Q: What surface of the target does this minibinder cover?

A: The target is a DUF4829 domain-containing protein from Bacillales. The binder pairs with a strand near its N-terminus and lays a helix across the largely hydrophobic helical surface beside it. All structures and outcomes here are a model's predictions, plausible but unverified by measurement.

Q: The target sequence is: MSFINGLMVTEPKQAVELWILGVNNRSGGVQYAMLSPELRKQSRSKFEETRWITGQSSPSVSNFRFTKVEKLSESKMRYTINYDLWASYGDFGGGEKSIIVEKNLEPFKEYWFISSITTEYNPWEAFTPAETVKN

The starting binder, our current lead, is: MIRVDMSNMDKDELVILLEIVKELFKLAYEKSNGGNSEYVEDAARKIDEAINDEDASDDELEELIEEFAEAINTLLFFDALRRRR

The predicted pose of the binder on its target:
């Protein structure tokens, strides 16, 4: 077991909620902790490039809202979240992220982790290290 | 709810987990209470002292991790209740 897997989230939506908390506070560590081992490995160098402080202060992402929940299987959920790109001097539009959360399949040890984050491109957003941005 | 599993972790791994727990506690507290406080700074200092103590035992680190994981769960629970209203 990788050392980072010591933190376990027992509810799938909460993994997304804690990831959002990390994003809202520009905390790479909190975001990273919610990711699957594979997604952590894939994104580690990008988190290091930010020195574990992600995003930007203006415009900032804000007002995250869950707009869709899909049960893909007993061990896999998709959450669609919408948000605003906000600054005190204007509105920079908004965005949408599609987040896949998967359950650990190890018996007697149920926990959930984010395995995929797919985000619609927006020229004003400073995307986080684990996202796949699509046009 | 968050849970912790520290079986088979060495001290370096416990330190990393405790760093993550410290940051999550600070953020959960700030979200729940609308800001920082002397309590949060004192808690962070307590954690930092344990992280930097070469003589701290694995048991001491594990106790801190469990203590703050429980605090995080309490903060997240009350924040969820408040937001439903």
């Amino acid at each position: 077991m990788s050392f980072i897997n010591g933190l376990m989230v027992t509810e799938p939506k909460q993994a997304v909620e804690l990831w959002i908390l990390g994003v809202n506070n520009r905390s790479g560590g909190v975001q990273y902790a919610m990711l699957s081992p594979e997604l952590r490995k894939q994104s580690r160098s990008k988190f290091e490039e930010t020195r574990w402080i992600t995003g930007q202060s203006s415009p900032s992402v804000s007002n995250f809202r869950f707009t869709k929940v899909e049960k893909l299987s007993e061990s896999k959920m998709r959450y669609t979240i919408n948000y605003d790109l906000w600054a005190s001097y204007g509105d920079f539009g908004g965005g949408e992220k599609s987040i896949i959360v998967e359950k650990n399949l190890e018996p007697f040890k149920e926990y959930w982790f984010i395995s995929s984050i797919t985000t619609e491109y927006n020229p004003w957003e400073a995307f986080t290290p684990a996202e796949t941005v699509k046009n | 709810m968050i849970r912790v599993d520290m079986s088979n972790m060495d001290k370096d791994e416990l330190v990393i987990l405790l760093e993550i727990v410290k940051e999550l506690f600070k953020l959960a507290y700030e979200k729940s209470n609308g800001g920082n406080s002397e309590y949060v700074e004192d808690a962070a200092r307590k954690i930092d002292e344990a992280i930097n103590d070469e003589d701290a035992s694995d048991d001491e680190l594990e106790e801190l991790i469990e203590e703050f994981a429980e605090a995080i769960n309490t903060l997240l629970f009350f924040d969820a209740l408040r937001r439903r209203r």

Will R to Q at position 3, E to L at position 13 and L to F at position 76 let the binder engage the target more strongly?

A: No, far less strongly, the model predicts. The binder's R3 pairs backbones with target M8 and rests against M8 and T10, while its helical E13 and L76 meet target F3 and L18, respectively. The mutant cannot be placed reliably, so its contacts are unknown.

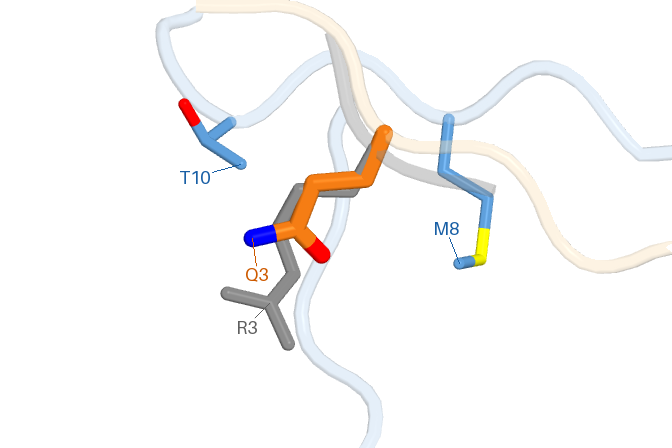
R to Q at position 3, with the old side chain gray, the new one orange, and target M8 and T10 blue. Here and below, any dashes link polar atoms that lie close in one sampled model; only those that persist from model to model count as bonds in the text.

Q: How would you categorise I to G at position 2, L to F at position 27 and L to M at position 76?

A: Sharply affinity-reducing in the prediction, with no dependable pose. The binder's I2 normally touches target L7, and its first-helix L27 lies against target L21 and N25. Glycine may loosen the strand, or phenylalanine may crowd the helix.

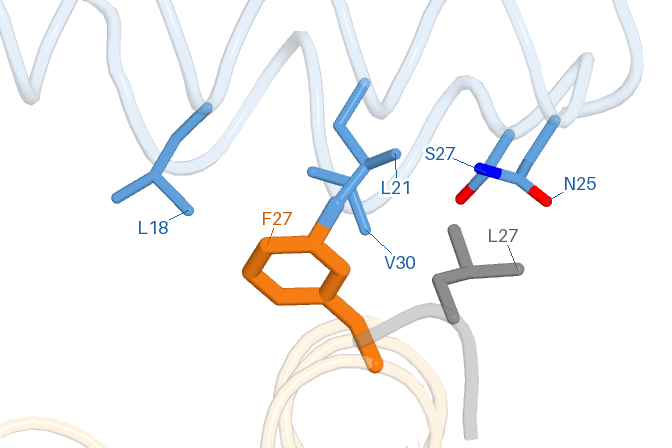
L to F at position 27, with target L21, N25 and V30.

Q: Any binding benefit from R to E at position 3 and L to G at position 17?

A: None, they are a large predicted liability. The binder's strand pairing and its L17 contact with target G6 give way to an uncertain pose. Either the charge reversal or a flexible glycine in the first helix could be responsible.

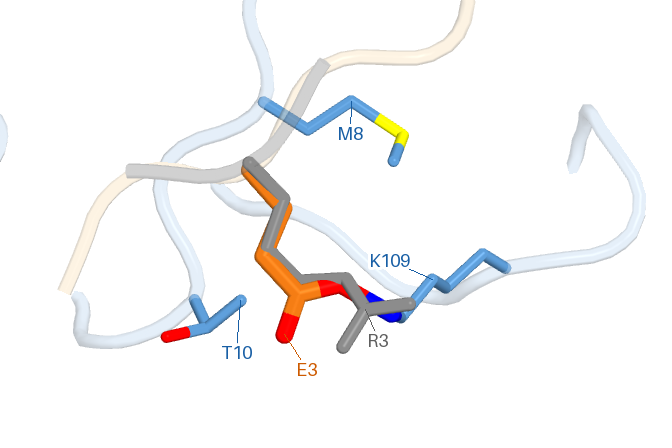
R to E at position 3, with target M8, T10 and K109.

Q: Are M to S at position 1 and L to F at position 17 expected to enhance or reduce affinity?

A: Expected to reduce it. Serine keeps the binder's N-terminal backbone hydrogen bonds to target T10 and Q14 and adds a bond to T10. Phenylalanine still meets target G6, but the pose shifts, perhaps to fit the ring, and some packing against target F3, T10 and V30 disappears.

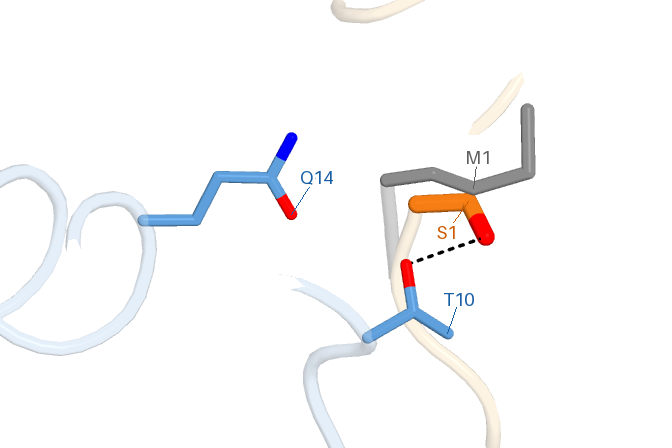
M to S at position 1, with target T10 and Q14.

Q: Will L to I at position 17 and A to Y at position 28 strengthen engagement?

A: No, predicted binding is weaker. Isoleucine leaves target G6 and only grazes I4. Tyrosine reaches target L18 and L21, where alanine hardly touches L21, but the binder's L76 loses target L18. One contact may simply displace another.

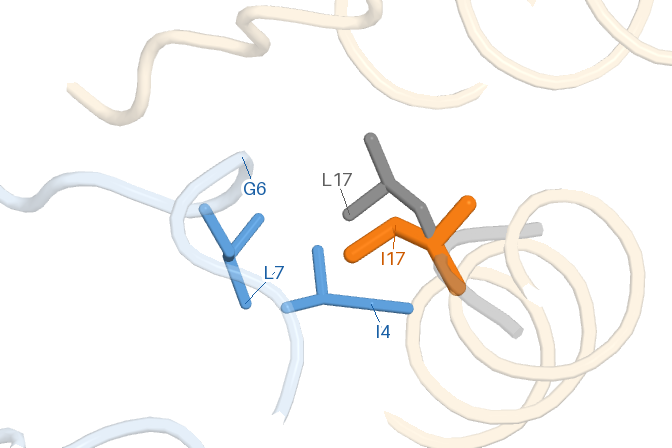
L to I at position 17, with target I4, G6 and L7.

Q: Which category fits R to I at position 3, E to G at position 23 and L to V at position 76?

A: Strongly affinity-reducing, as modelled, and no reliable pose emerges. The binder's first-helix E23 hydrogen-bonds to target S27 and leans on V30. Glycine has no side chain for either job, though the other mutations also alter interface residues.

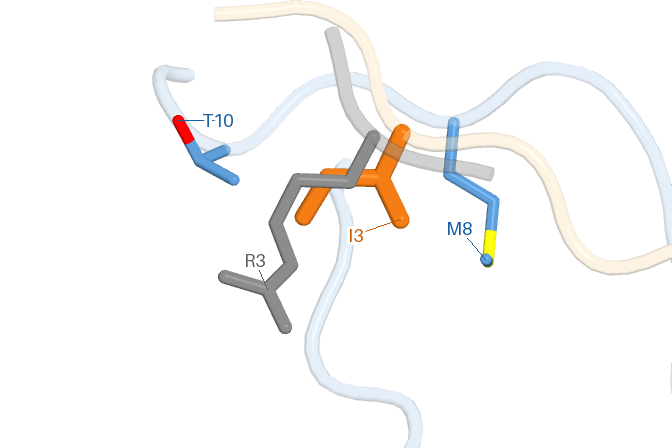
R to I at position 3, with target M8 and T10.

Q: Any benefit from L to I at position 24 and R to E at position 83?

A: Yes, a predicted benefit, and this mutant becomes the current lead. Isoleucine, like leucine, sits against target V30 and may fit that hydrophobic patch better. Binder position 83, in the third helix, goes from having no stable partner to lying near the like-charged target E17. The contacts don't explain the gain.

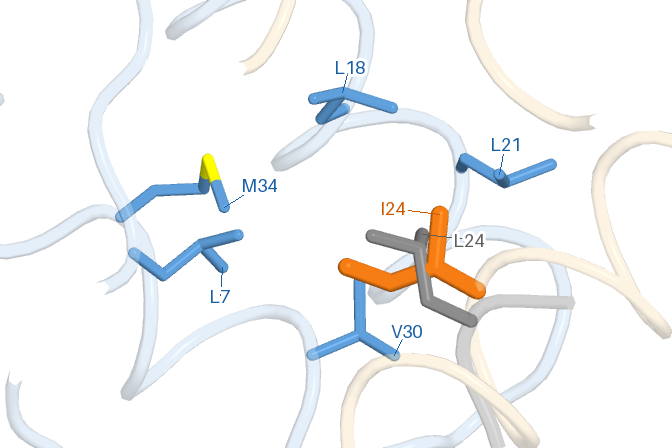
L to I at position 24, with target L18, L21 and V30.

Q: Should I to Q at position 16 and L to V at position 27 enhance or reduce affinity?

A: They are expected to reduce it greatly. Glutamine retains the contact with target F3, and valine those with target L21 and N25, so the cause is unclear. Valine is shorter and less suited to helices, which may matter.

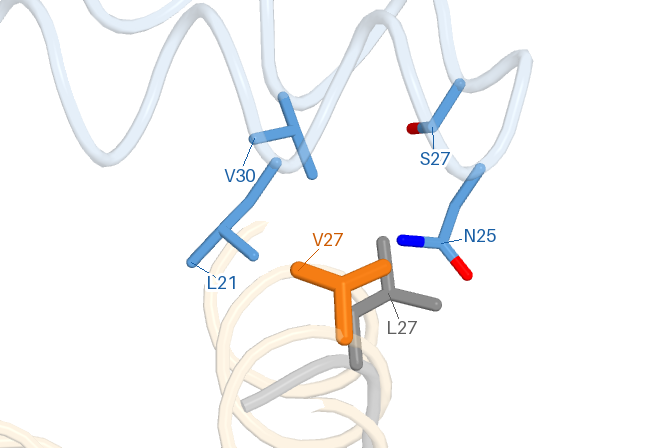
L to V at position 27, with target L21 and N25.

Q: Will L to V at position 27 with E to I at position 83 tighten binding?

A: No, computed binding is much weaker. Valine again meets target L21 and N25. Isoleucine removes the like charge near target E17 but finds no lasting partner. Any relief from repulsion seems outweighed.

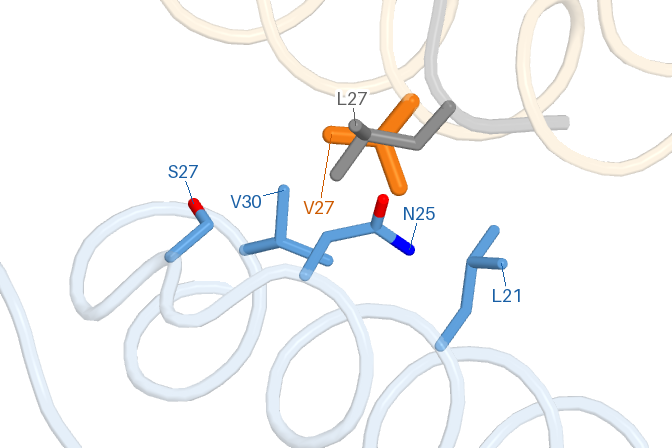
L to V at position 27, with target L21, N25 and S27.

Q: How do you classify M to S at position 1 with K to Y at position 31?

A: As heavily affinity-reducing in the model. Serine adds its hydrogen bond to target T10, and tyrosine takes over lysine's contact with target L21. These contacts leave the drop unexplained, though the first helix may prefer a flexible, charged residue here.

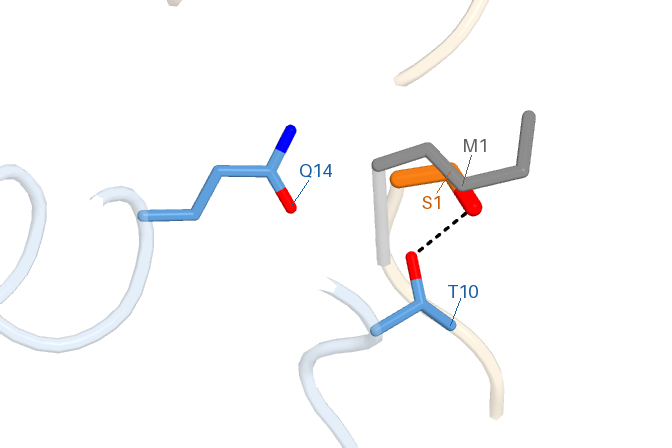
M to S at position 1, beside target T10 and Q14.

Q: Does binding gain from R to H at position 3 and E to K at position 83?

A: No, they are a major predicted liability. Histidine preserves the pairing with target M8, and lysine forms a salt bridge with target E17 in place of the like-charge approach, while the binder's M1 loses packing against target T10. An attractive charge pair doesn't guarantee a better design.

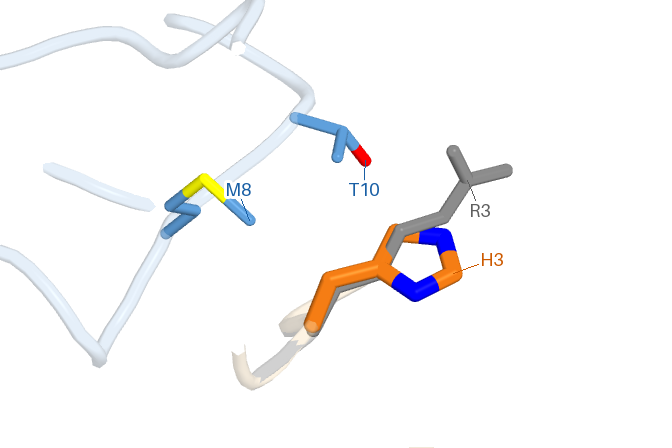
R to H at position 3, with target M8 and T10.

Q: What is expected of L to V at position 27 with D to M at position 79?

A: Affinity is expected to fall. Valine touches target V30 as well as L21 and N25. Methionine in the third helix just brushes target L21, where aspartate has no regular contact. Touching more residues need not mean fitting better.

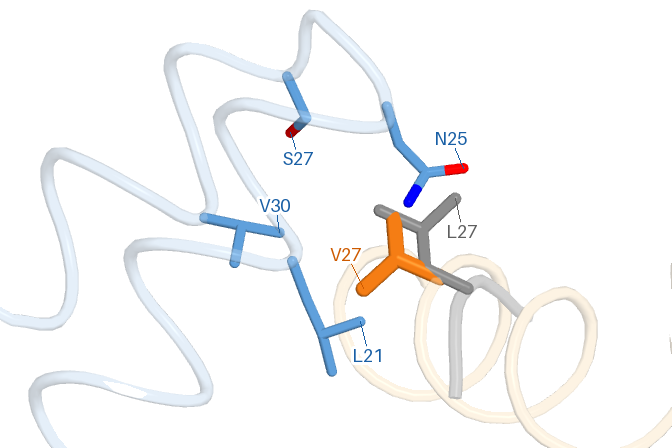
L to V at position 27, with target L21, N25 and V30.

Q: Will M to S at position 1, L to F at position 17 and E to R at position 30 give a stronger hold?

A: No, a far weaker one is predicted. Serine bonds to target T10, phenylalanine presses on target G6 and L7 where leucine only skims them, and arginine makes a faint new contact with target N25. The added contacts don't account for the loss.

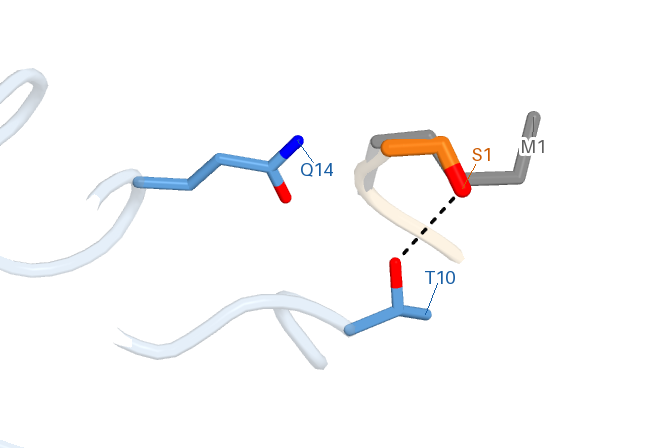
M to S at position 1, near target T10 and Q14.

Q: How would you categorise M to S at position 1, I to Q at position 16 and E to A at position 70?

A: Affinity-enhancing, by prediction, and all three enter the current lead. Serine's hydroxyl adds a hydrogen bond to target T10, glutamine keeps isoleucine's contact with target F3, and third-helix position 70 has no steady target contact either way. The first two also occur in losing mutants, and none of the three is isolated, so the credit stays shared.

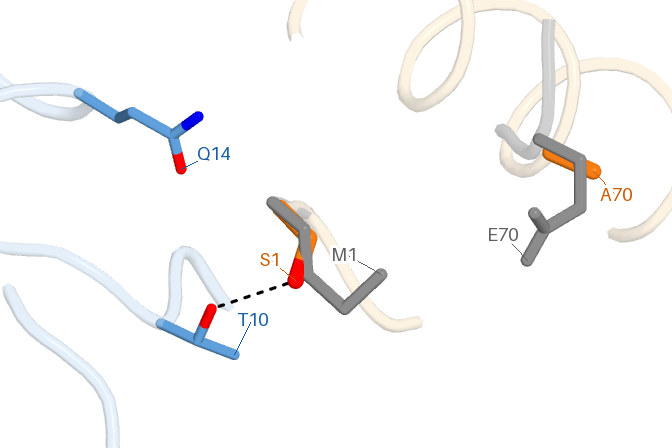
M to S at position 1 and E to A at position 70, with target T10 and Q14.

Q: Any benefit from L to F at position 17, E to D at position 23 and D to M at position 79?

A: None, the predicted cost is large. Phenylalanine makes fuller contact with target F3, G6 and L7, and methionine finds no partner. Aspartate loses glutamate's hydrogen bond to target S27 and scarcely reaches V30, plausibly because it is one carbon shorter.

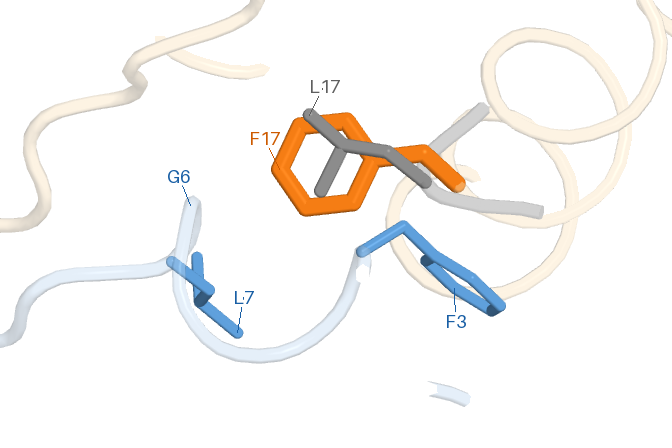
L to F at position 17, with target F3, G6 and L7.

Q: Are V to K at position 15, L to V at position 27 and R to Q at position 85 likely to enhance or reduce affinity?

A: A steep reduction is expected. Binder positions 15 and 85 lack stable target contacts before and after. Valine keeps target L21 and N25, but the binder's E23 no longer rests on target V30, suggesting a subtle change in how the helix sits.

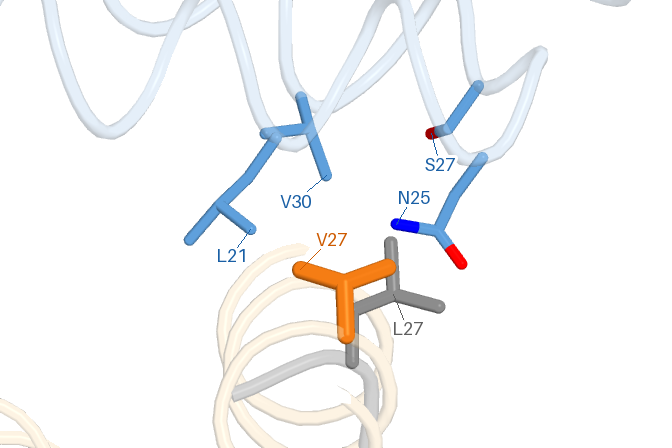
L to V at position 27, near target L21, N25 and V30.

Q: Will E to V at position 13 and E to R at position 23 make the binder engage more strongly?

A: No, far less strongly in the model, which finds no trustworthy pose. In the current lead these glutamates hydrogen-bond to target S2 and S27, respectively. Neither new side chain is a good hydrogen-bond acceptor, which could explain the result.

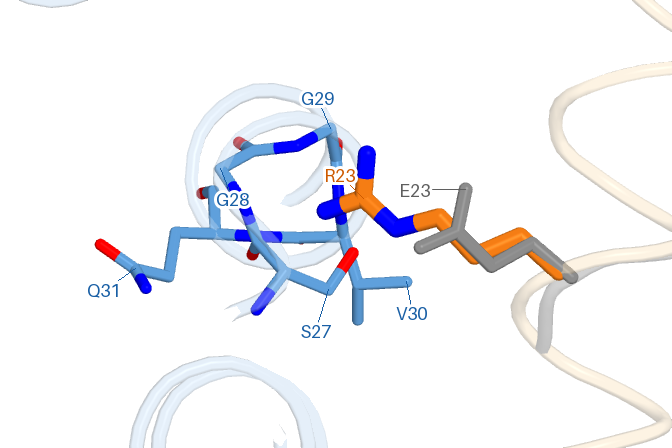
E to R at position 23, laid onto the earlier design's pose, with target S27, G29 and V30.

Q: Where do I to F at position 20 and L to A at position 27 belong?

A: With the strongly affinity-reducing predictions. Isoleucine spans target F3, G29, V30 and A33, whereas phenylalanine meets only F3 and I4, perhaps because its ring cannot enter the same space. Alanine still touches target L21 and N25, but offers less hydrophobic surface.

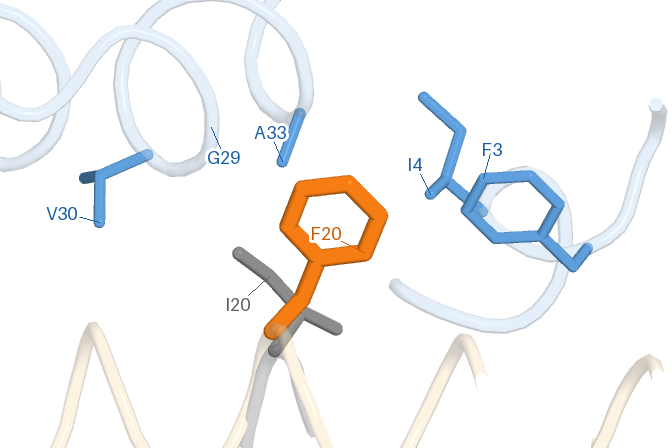
I to F at position 20, with target F3, I4, G29, V30 and A33.

Q: Any binding benefit from E to D at position 23 with L to V at position 27?

A: None, they are a severe predicted liability. Aspartate again loses the hydrogen bond to target S27 and only grazes that area. Valine adds target V30 to L21 and N25, apparently without compensating.

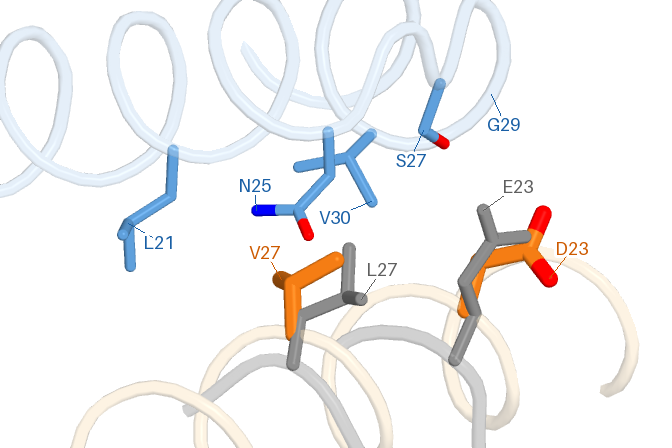
L to V at position 27 and E to D at position 23, with target L21, N25, S27 and V30.

Q: Which design comes out best overall?

A: The current lead, carrying M to S at position 1, I to Q at position 16, L to I at position 24, E to A at position 70 and R to E at position 83. It is predicted to be far better than the start, with a confidently modelled interface.

Its sequence is: SIRVDMSNMDKDELVQLLEIVKEIFKLAYEKSNGGNSEYVEDAARKIDEAINDEDASDDELEELIEEFAAAINTLLFFDALRERR

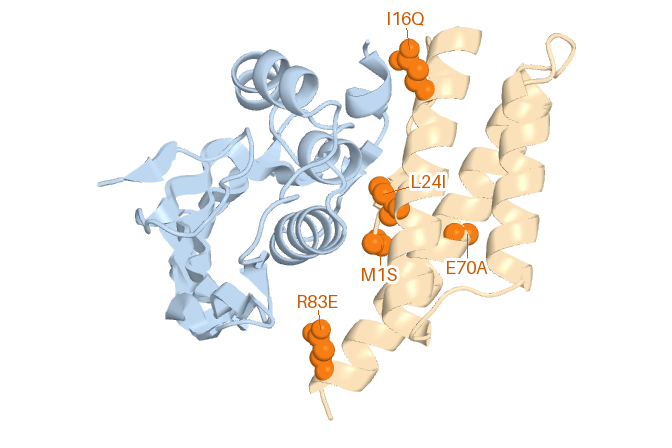
The final complex, with the target pale blue, the binder pale orange and side chains that differ from the start as orange spheres.

Q: What does this target want from a binder?

A: The predictions favor an N-terminal segment whose S1, R3 and D5 pair backbones with target T10, M8 and G6. There, the binder's hydrophobic I2 covers target L7 and its acidic D5 forms a salt bridge with target K109.

Along the first helix, they favor branched aliphatic side chains: I20 against target F3, G29, V30 and A33, I24 against target V30, and L27 against target L21 and N25. Around these, the binder's M9 and Q16 cover target F3, its K31 meets target L21, and its glutamates at 13 and 23 reach target S2 and S27.

They disfavor mutants that replace the binder's R3, shorten its E23 or L27, put glycine at the interface or add aromatic rings to the first helix. Since the mutations always come in groups, these are patterns rather than isolated effects.